Researcher: The target is a cytoplasmic protein from Gammaproteobacteria, with this sequence: MAWELESLSKCLSSNANWNVSIDGDCLSITDEDGLDAYVAISGDQILVETLLFATDTVTDVAALNEQILRTHQFVPLTTVAITAIEGQSYYMAFGALSARSTEDSVLLEVETLFANVPVLLQAYAEYLN

The starting binder is a nanobody: EVQLVESGGGVVQPGGSLRLSCAASGFTLSDFVNYWYRQAAGIERELIASILRDGRTYYVDSVKGRFTISRDNSENTMYLQMNSLRAEDTGLYYCASLNLYPSDDYPPGRYWGQGTLVTVSS

This is the structural model for those sequences.
Amino acid sequence: MAWELESLSKCLSSNANWNVSIDGDCLSITDEDGLDAYVAISGDQILVETLLFATDTVTDVAALNEQILRTHQFVPLTTVAITAIEGQSYYMAFGALSARSTEDSVLLEVETLFANVPVLLQAYAEYLN
Amino acid sequence: EVQLVESGGGVVQPGGSLRLSCAASGFTLSDFVNYWYRQAAGIERELIASILRDGRTYYVDSVKGRFTISRDNSENTMYLQMNSLRAEDTGLYYCASLNLYPSDDYPPGRYWGQGTLVTVSS
């Protein structure tokens, strides 16, 4: 089935613990602990993203990148990348789903990403100013 | 050598309680992130609870309010207290530990126990 932003918003709103709103071309989700995620449909993918921290707050970028590359495969359903937003670079946690994913898979992806974000922040904390 | 050994599984009636244990050897549990997963027949293994190095806990919605993860650092053991059990809680329960730090002693990765069976039947 093809997802649209409105149907995706209805799906994600079925979780009573999340505050879901449409924000331009994406969805903004806030969990009960105040973590934010953004969900977008991009061609044949659904992308779920949470910004972790700016690259300019990292004391040793090369060392952190090495750790991420060696370890992100062990974080279920979530990976870590660097992205640019308005000329600023950020580390982000994200997942990519097929646009054909079931409702249950979409819900699981978002729930799992929220569970992983604190784990990642704690693991990378020693690299931050 | 890293080992995780689950115990405490068994048969219980709906509404009952069980306490699972996961004893660790070869590493210190509080240095890693620790998890409980479960696997019902025909379903992928699913995360149900986690406890971070600093003691923060997280639960999936289906167990929130019924299950409690905890860790006893002096015994190098973690626990899953399962209350108000339902038939859908039946499955193999696995403990796991996650190392995201490069180390000469322990490679990064996820370390798994063998599982303990929980059956909730009326």
């Amino acid at each position: 089935m093809a997802w649209e932003l409105e149907s995706l918003s209805k799906c994600l709103s079925s979780n009573a613990n999340w505050n879901v709103s449409i924000d331009g071309d994406c969805l903004s989700i806030t969990d009960e602990d105040g973590l934010d995620a953004y969900v977008a449909i991009s061609g044949d993918q659904i992308l779920v993203e949470t910004l972790l921290f700016a690259t300019d707050t990292v004391t040793d970028v090369a060392a952190l990148n090495e750790q991420i590359l060696r370890t992100h495969q062990f974080v279920p359903l979530t990976t870590v990348a660097i992205t640019a937003i308005e000329g600023q670079s950020y580390y982000m946690a994200f997942g990519a789903l097929s646009a054909r994913s079931t409702e249950d898979s979409v819900l699981l992806e978002v729930e799992t990403l929220f569970a992983n974000v604190p784990v990642l922040l704690q693991a990378y904390a020693e690299y931050l100013n | 050598e890293v080992q995780l050994v689950e115990s405490g599984g068994g048969v219980v009636q709906p509404g009952g309680s069980l306490r699972l244990s996961c004893a660790a050897s070869g590493f210190t549990l509080s240095d890693f992130v620790n998890y409980w997963y479960r696997q019902a027949a025909g379903i992928e293994r699913e995360l149900i609870a986690s406890i971070l190095r600093d003691g923060r806990t997280y639960y999936v919605d289906s167990v929130k309010g019924r299950f409690t993860i905890s860790r006893d650092n002096s015994e190098n053991t973690m626990y899953l207290q399962m209350n108000s059990l339902r038939a859908e809680d039946t499955g193999l329960y696995y403990c796991a530990s996650l190392n995201l730090y490069p180390s000469d002693d322990y490679p990064p990765g996820r370390y798994w126990g063998q599982g303990t069976l929980v059956t909730v039947s009326s």

How does it sit on the target?

Modeller: All structures and binding effects here are computed, not measured. Numbering runs sequentially along each chain, with no antibody scheme.

The binder's V33 in CDR1 and L52 and Y58 in CDR2 lie against a target helix bearing P118, V119 and Q122. In CDR3, L100, P102 and P108 cover the target's Q67, T71, F74 and V75, while Y101 reaches its A123. Framework residues add polar contacts.

Researcher: The first trial is L52I. What happens?

Modeller: The binder's L52 rests against the target's P118, V119 and Q122. With isoleucine, predicted affinity decreases sharply, and no reliable pose emerges. Isoleucine branches closer to the backbone, so it probably fits this helix poorly despite being just as oily. L52 stays.

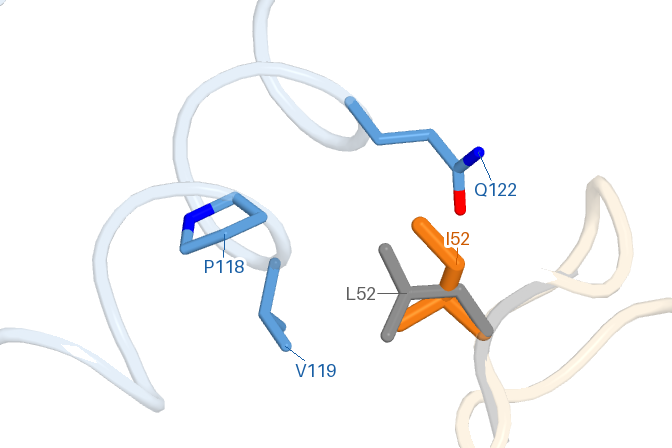
L52I laid onto the earlier pose, with the old side chain gray, the new one orange and the target's P118, V119 and Q122 blue. Each close-up shows one of several predicted models, with close polar atoms joined by dashes; the text follows the consensus of the predictions, so the two can differ.

Researcher: What about F32W, in CDR1?

Modeller: F32 has no lasting contact with the target. Predicted affinity increases, making this the best design so far. Tryptophan makes no steady contact either, so the contacts do not explain the gain.

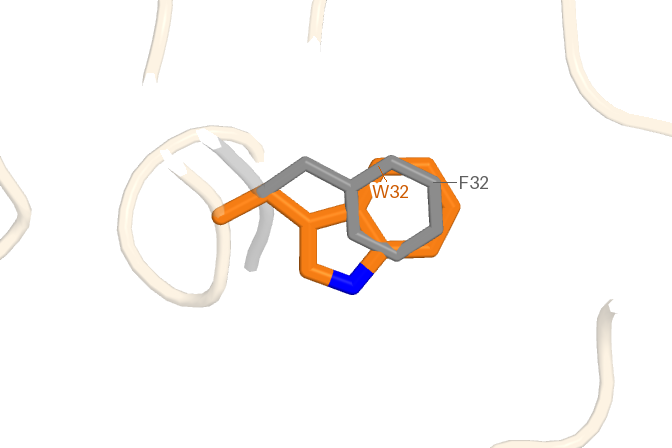
F32W, with no target residue near enough to draw.

Researcher: With W32 in place, what does R53G do?

Modeller: R53, in CDR2, hydrogen-bonds through its backbone to the target's Q122. The swap increases predicted affinity and is carried forward. Glycine keeps that bond, the binder's R56 now meets target P118, and Y101 bonds to the backbone of target Q122, while the binder's L52 and D54 lose touch with Q122. A more flexible backbone may let the loop settle better.

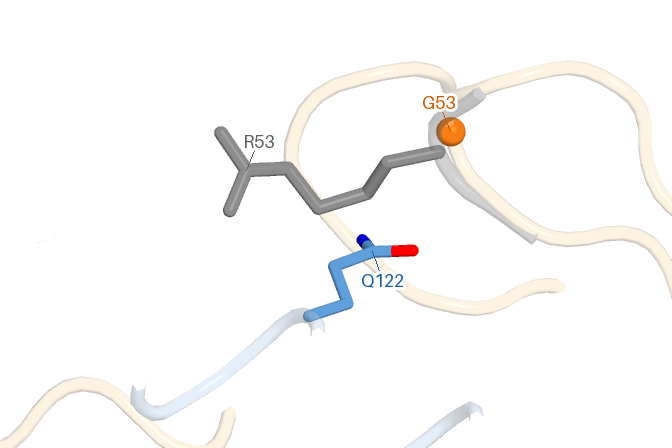
R53G beside the target's Q122.

Researcher: And R56L, in the same loop?

Modeller: R56 leans on the target's P118. Leucine brings a large decrease in predicted affinity, so arginine stays. The pose shifts, and L56 finds no stable partner. Arginine's long side chain may reach a surface that leucine cannot.

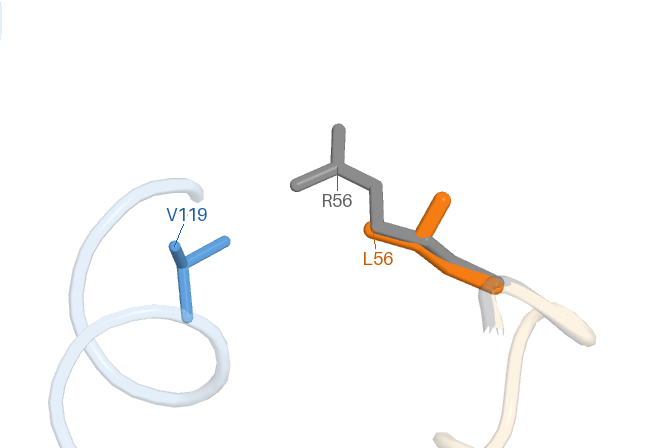
R56L near the target's V119, with the old binder laid onto the new pose.

Researcher: How does R110K fare in CDR3?

Modeller: In the best design so far, R110 hydrogen-bonds to the backbone of the target's F74. Predicted affinity decreases steeply, and the swap is dropped. Lysine holds no steady contact, and the binder also loses R56's contact with target P118 and Y58's hydrogen bond to target E111. Since the charge is unchanged, arginine's reach or bonding geometry is probably what matters.

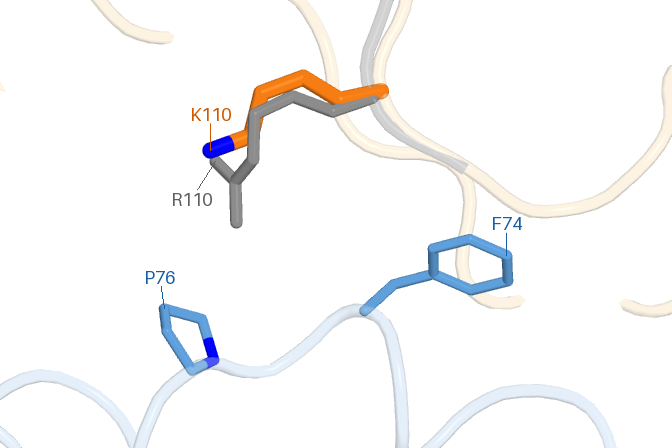
R110K with the target's F74 and P76.

Researcher: What does V33L do?

Modeller: V33, in CDR1, sits against the target's V119. Predicted affinity decreases greatly, so valine remains. The variant cannot be placed with confidence, which may mean there is too little room for a longer side chain.

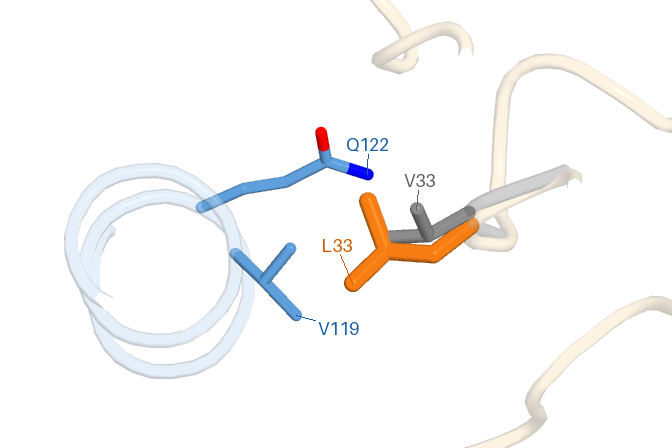
V33L laid onto the earlier pose, beside the target's V119 and Q122.

Researcher: What about P108I?

Modeller: This CDR3 proline lies against the target's T71 and F74. With isoleucine, predicted affinity decreases, and P108 is kept. Isoleucine touches the same residues, so the contacts give no clear reason. Proline's ring restricts the backbone and may help hold the loop in shape.

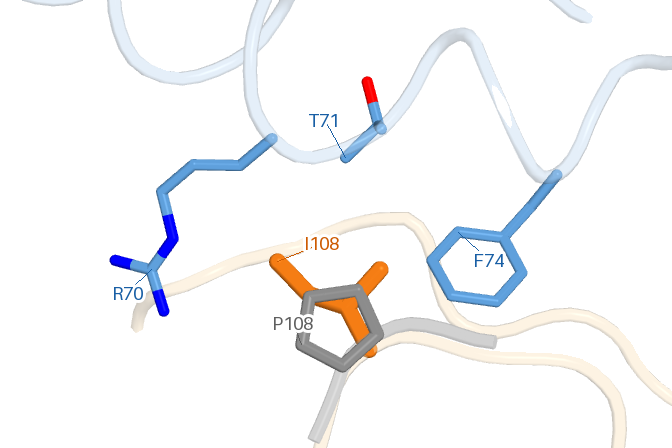
P108I with the target's R70, T71 and F74.

Researcher: And P108R at the same position?

Modeller: The swap again removes the ring resting on target T71 and F74. This time the decrease in predicted affinity is large, with no dependable pose, and proline stays. Besides loosening the loop, arginine may bring unwelcome bulk and positive charge near the target's R70.

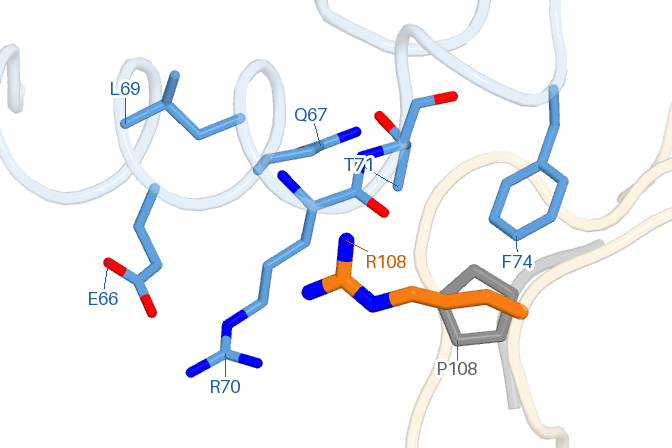
P108R laid onto the earlier pose, among target residues including R70, T71 and F74.

Researcher: What happens with V33L, R56E and L98I together?

Modeller: V33 touches target V119, R56 touches target P118, and L98 in CDR3 only grazes target F74 and V119. Predicted affinity decreases sharply, and none of the swaps is kept. No trustworthy placement emerges. V33L was very costly alone and could account for this, so the effects of the other two remain unknown.

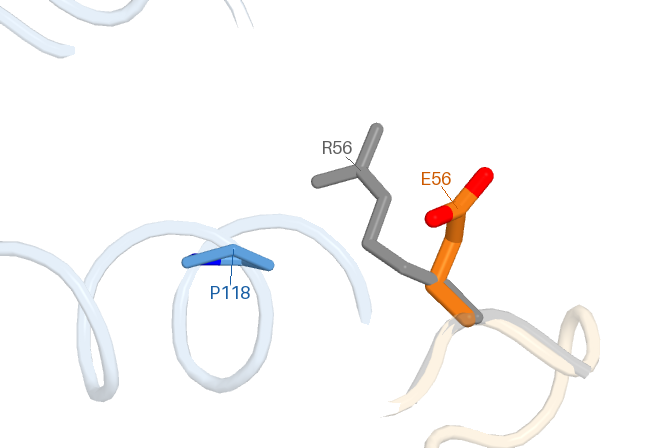
R56E laid onto the earlier pose, beside the target's P118.

Researcher: How about G109Q?

Modeller: G109, in CDR3, just brushes the target's F74. Glutamine decreases predicted affinity greatly and leaves the pose uncertain, so glycine remains. The loop may need either glycine's small size or the unusual backbone angles it allows.

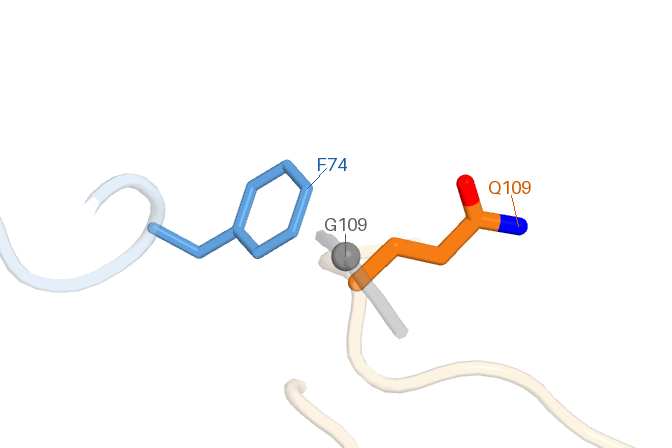
G109Q laid onto the earlier pose, next to the target's F74.

Researcher: What comes of combining Y58N, Y101H and P102L?

Modeller: In CDR2, Y58 hydrogen-bonds to target E111 and rests on target A115. In CDR3, Y101 bonds to the backbone of target Q122 and touches target A123, while P102 meets target Q67 and R70. Predicted affinity increases, and all three swaps enter the best design so far.

N58 keeps only a glancing contact with A115. H101 still touches A123 and now hydrogen-bonds to the target's E126, and L102 spreads across the target's E66, Q67 and R70. Leucine can lie along the carbon stems of such polar side chains, which may help, but this trial does not separate the swaps.

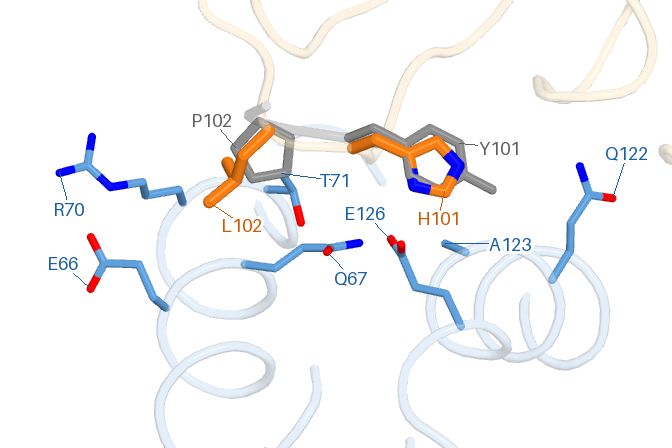
P102L and Y101H among target residues including E66, Q67, R70, A123 and E126.

Researcher: On that design, what does P108L do?

Modeller: P108 still sits against the target's T71 and F74. Predicted affinity decreases, so proline is retained. Leucine keeps both contacts and adds target R70. Elsewhere, the binder's L100 gains target F74 and L102 forms a backbone hydrogen bond to target Q67, but H101 loses target A123. As with isoleucine and arginine, losing proline's hold on the loop may be the cost, and wider contact does not repay it.

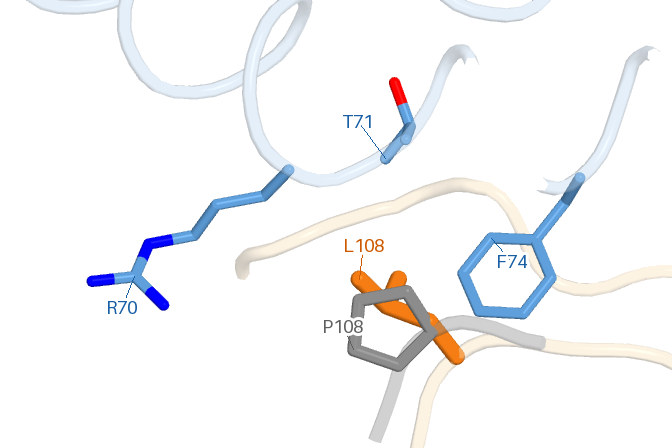
P108L with the target's R70, T71 and F74.

Researcher: What about H101Y by itself?

Modeller: H101 touches the target's A123 and bonds to its E126. Predicted affinity is essentially unchanged, and histidine stays. Tyrosine keeps A123 and bonds to the backbone of target Q122 instead. The two arrangements seem comparable, suggesting that the earlier gain owes more to Y58N, P102L or both.

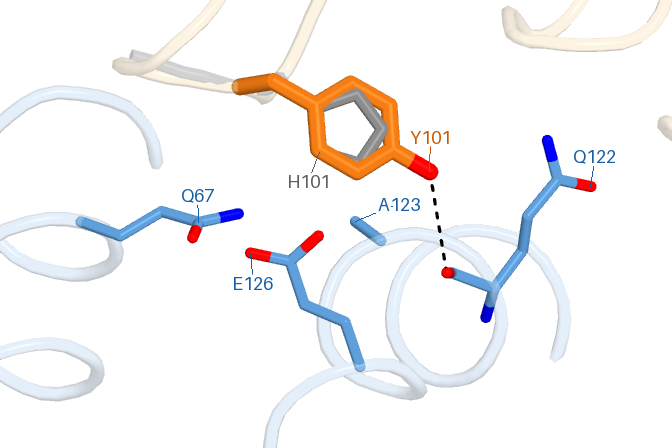
H101Y with the target's Q67, Q122, A123 and E126.

Researcher: And G53R, H101Y and L102P together?

Modeller: G53 bonds through its backbone to target Q122, H101 meets target A123 and E126, and L102 covers target E66, Q67 and R70. There is a large decrease in predicted affinity, with no convincing pose, and the set is dropped. H101Y was neutral alone, so G53R, L102P or the combination is the likely cause. All three restored residues were tolerated in earlier designs carrying Y58, so their effect probably depends on the rest of the binder.

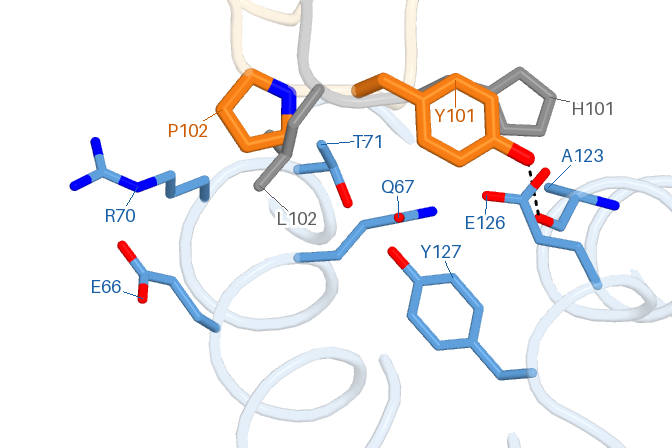
L102P and H101Y among target residues including E66, Q67, R70, A123 and E126.

Researcher: What does V33Y do?

Modeller: V33 is still in contact with the target's V119. Predicted affinity decreases steeply, and valine stays. The binder shifts, tyrosine finds no lasting contact, and the binder's W32 loses a backbone hydrogen bond that it otherwise now makes to target Q122. Together with V33L, this suggests a space suited to a small side chain.

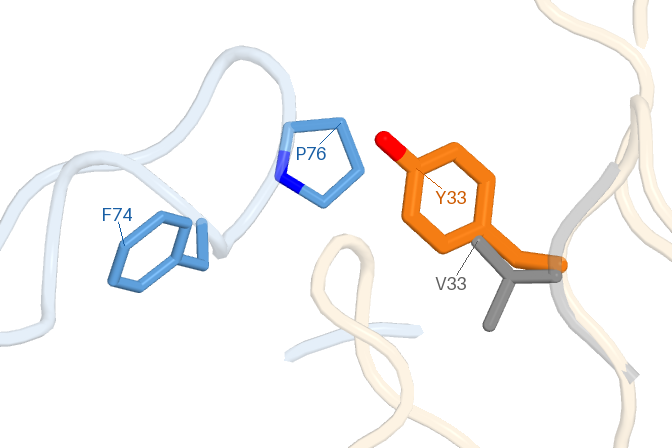
V33Y near the target's F74 and P76, with the old binder laid onto the new pose.

Researcher: Which design is best overall?

Modeller: The one carrying F32W, R53G, Y58N, Y101H and P102L: EVQLVESGGGVVQPGGSLRLSCAASGFTLSDWVNYWYRQAAGIERELIASILGDGRTNYVDSVKGRFTISRDNSENTMYLQMNSLRAEDTGLYYCASLNLHLSDDYPPGRYWGQGTLVTVSS

Its predicted affinity is far higher than the starting design's, and its interface is modelled with confidence.

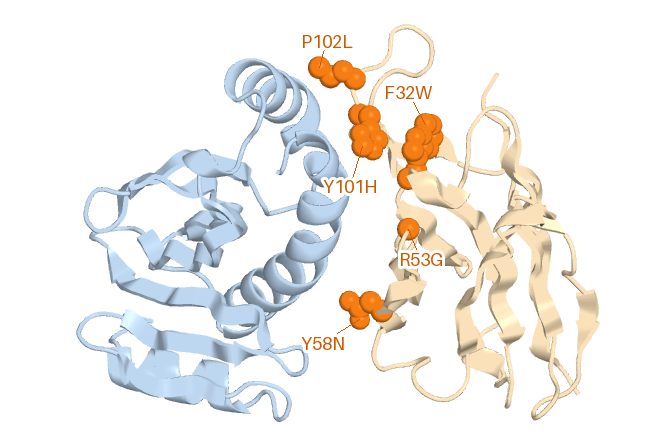
The final complex, with the target pale blue, the binder pale orange and side chains that differ from the start as orange spheres.

Researcher: So what does this target want from a binder?

Modeller: The predictions favor a close fit against two helices. On the target's P118 to E126 stretch, they favor the binder's small V33 against V119, leucine at 52 over P118 and V119, and the long R56 on P118. The backbones of the binder's W32 and G53 bond to target Q122, and either histidine or tyrosine at 101 suits target A123.

Along the target's E66 to V75 stretch, they favor the binder's nonpolar L100 and L102, though neither is tested alone, and the rigid P108 against target T71 and F74. The binder's G109 and R110 also appear worth keeping, despite lying outside the final design's main contacts.

The swaps to avoid, by these predictions, add bulk at binder positions 33 or 109, put leucine at 56 or replace P108. Even swaps as conservative as L52I and R110K carry a large predicted cost.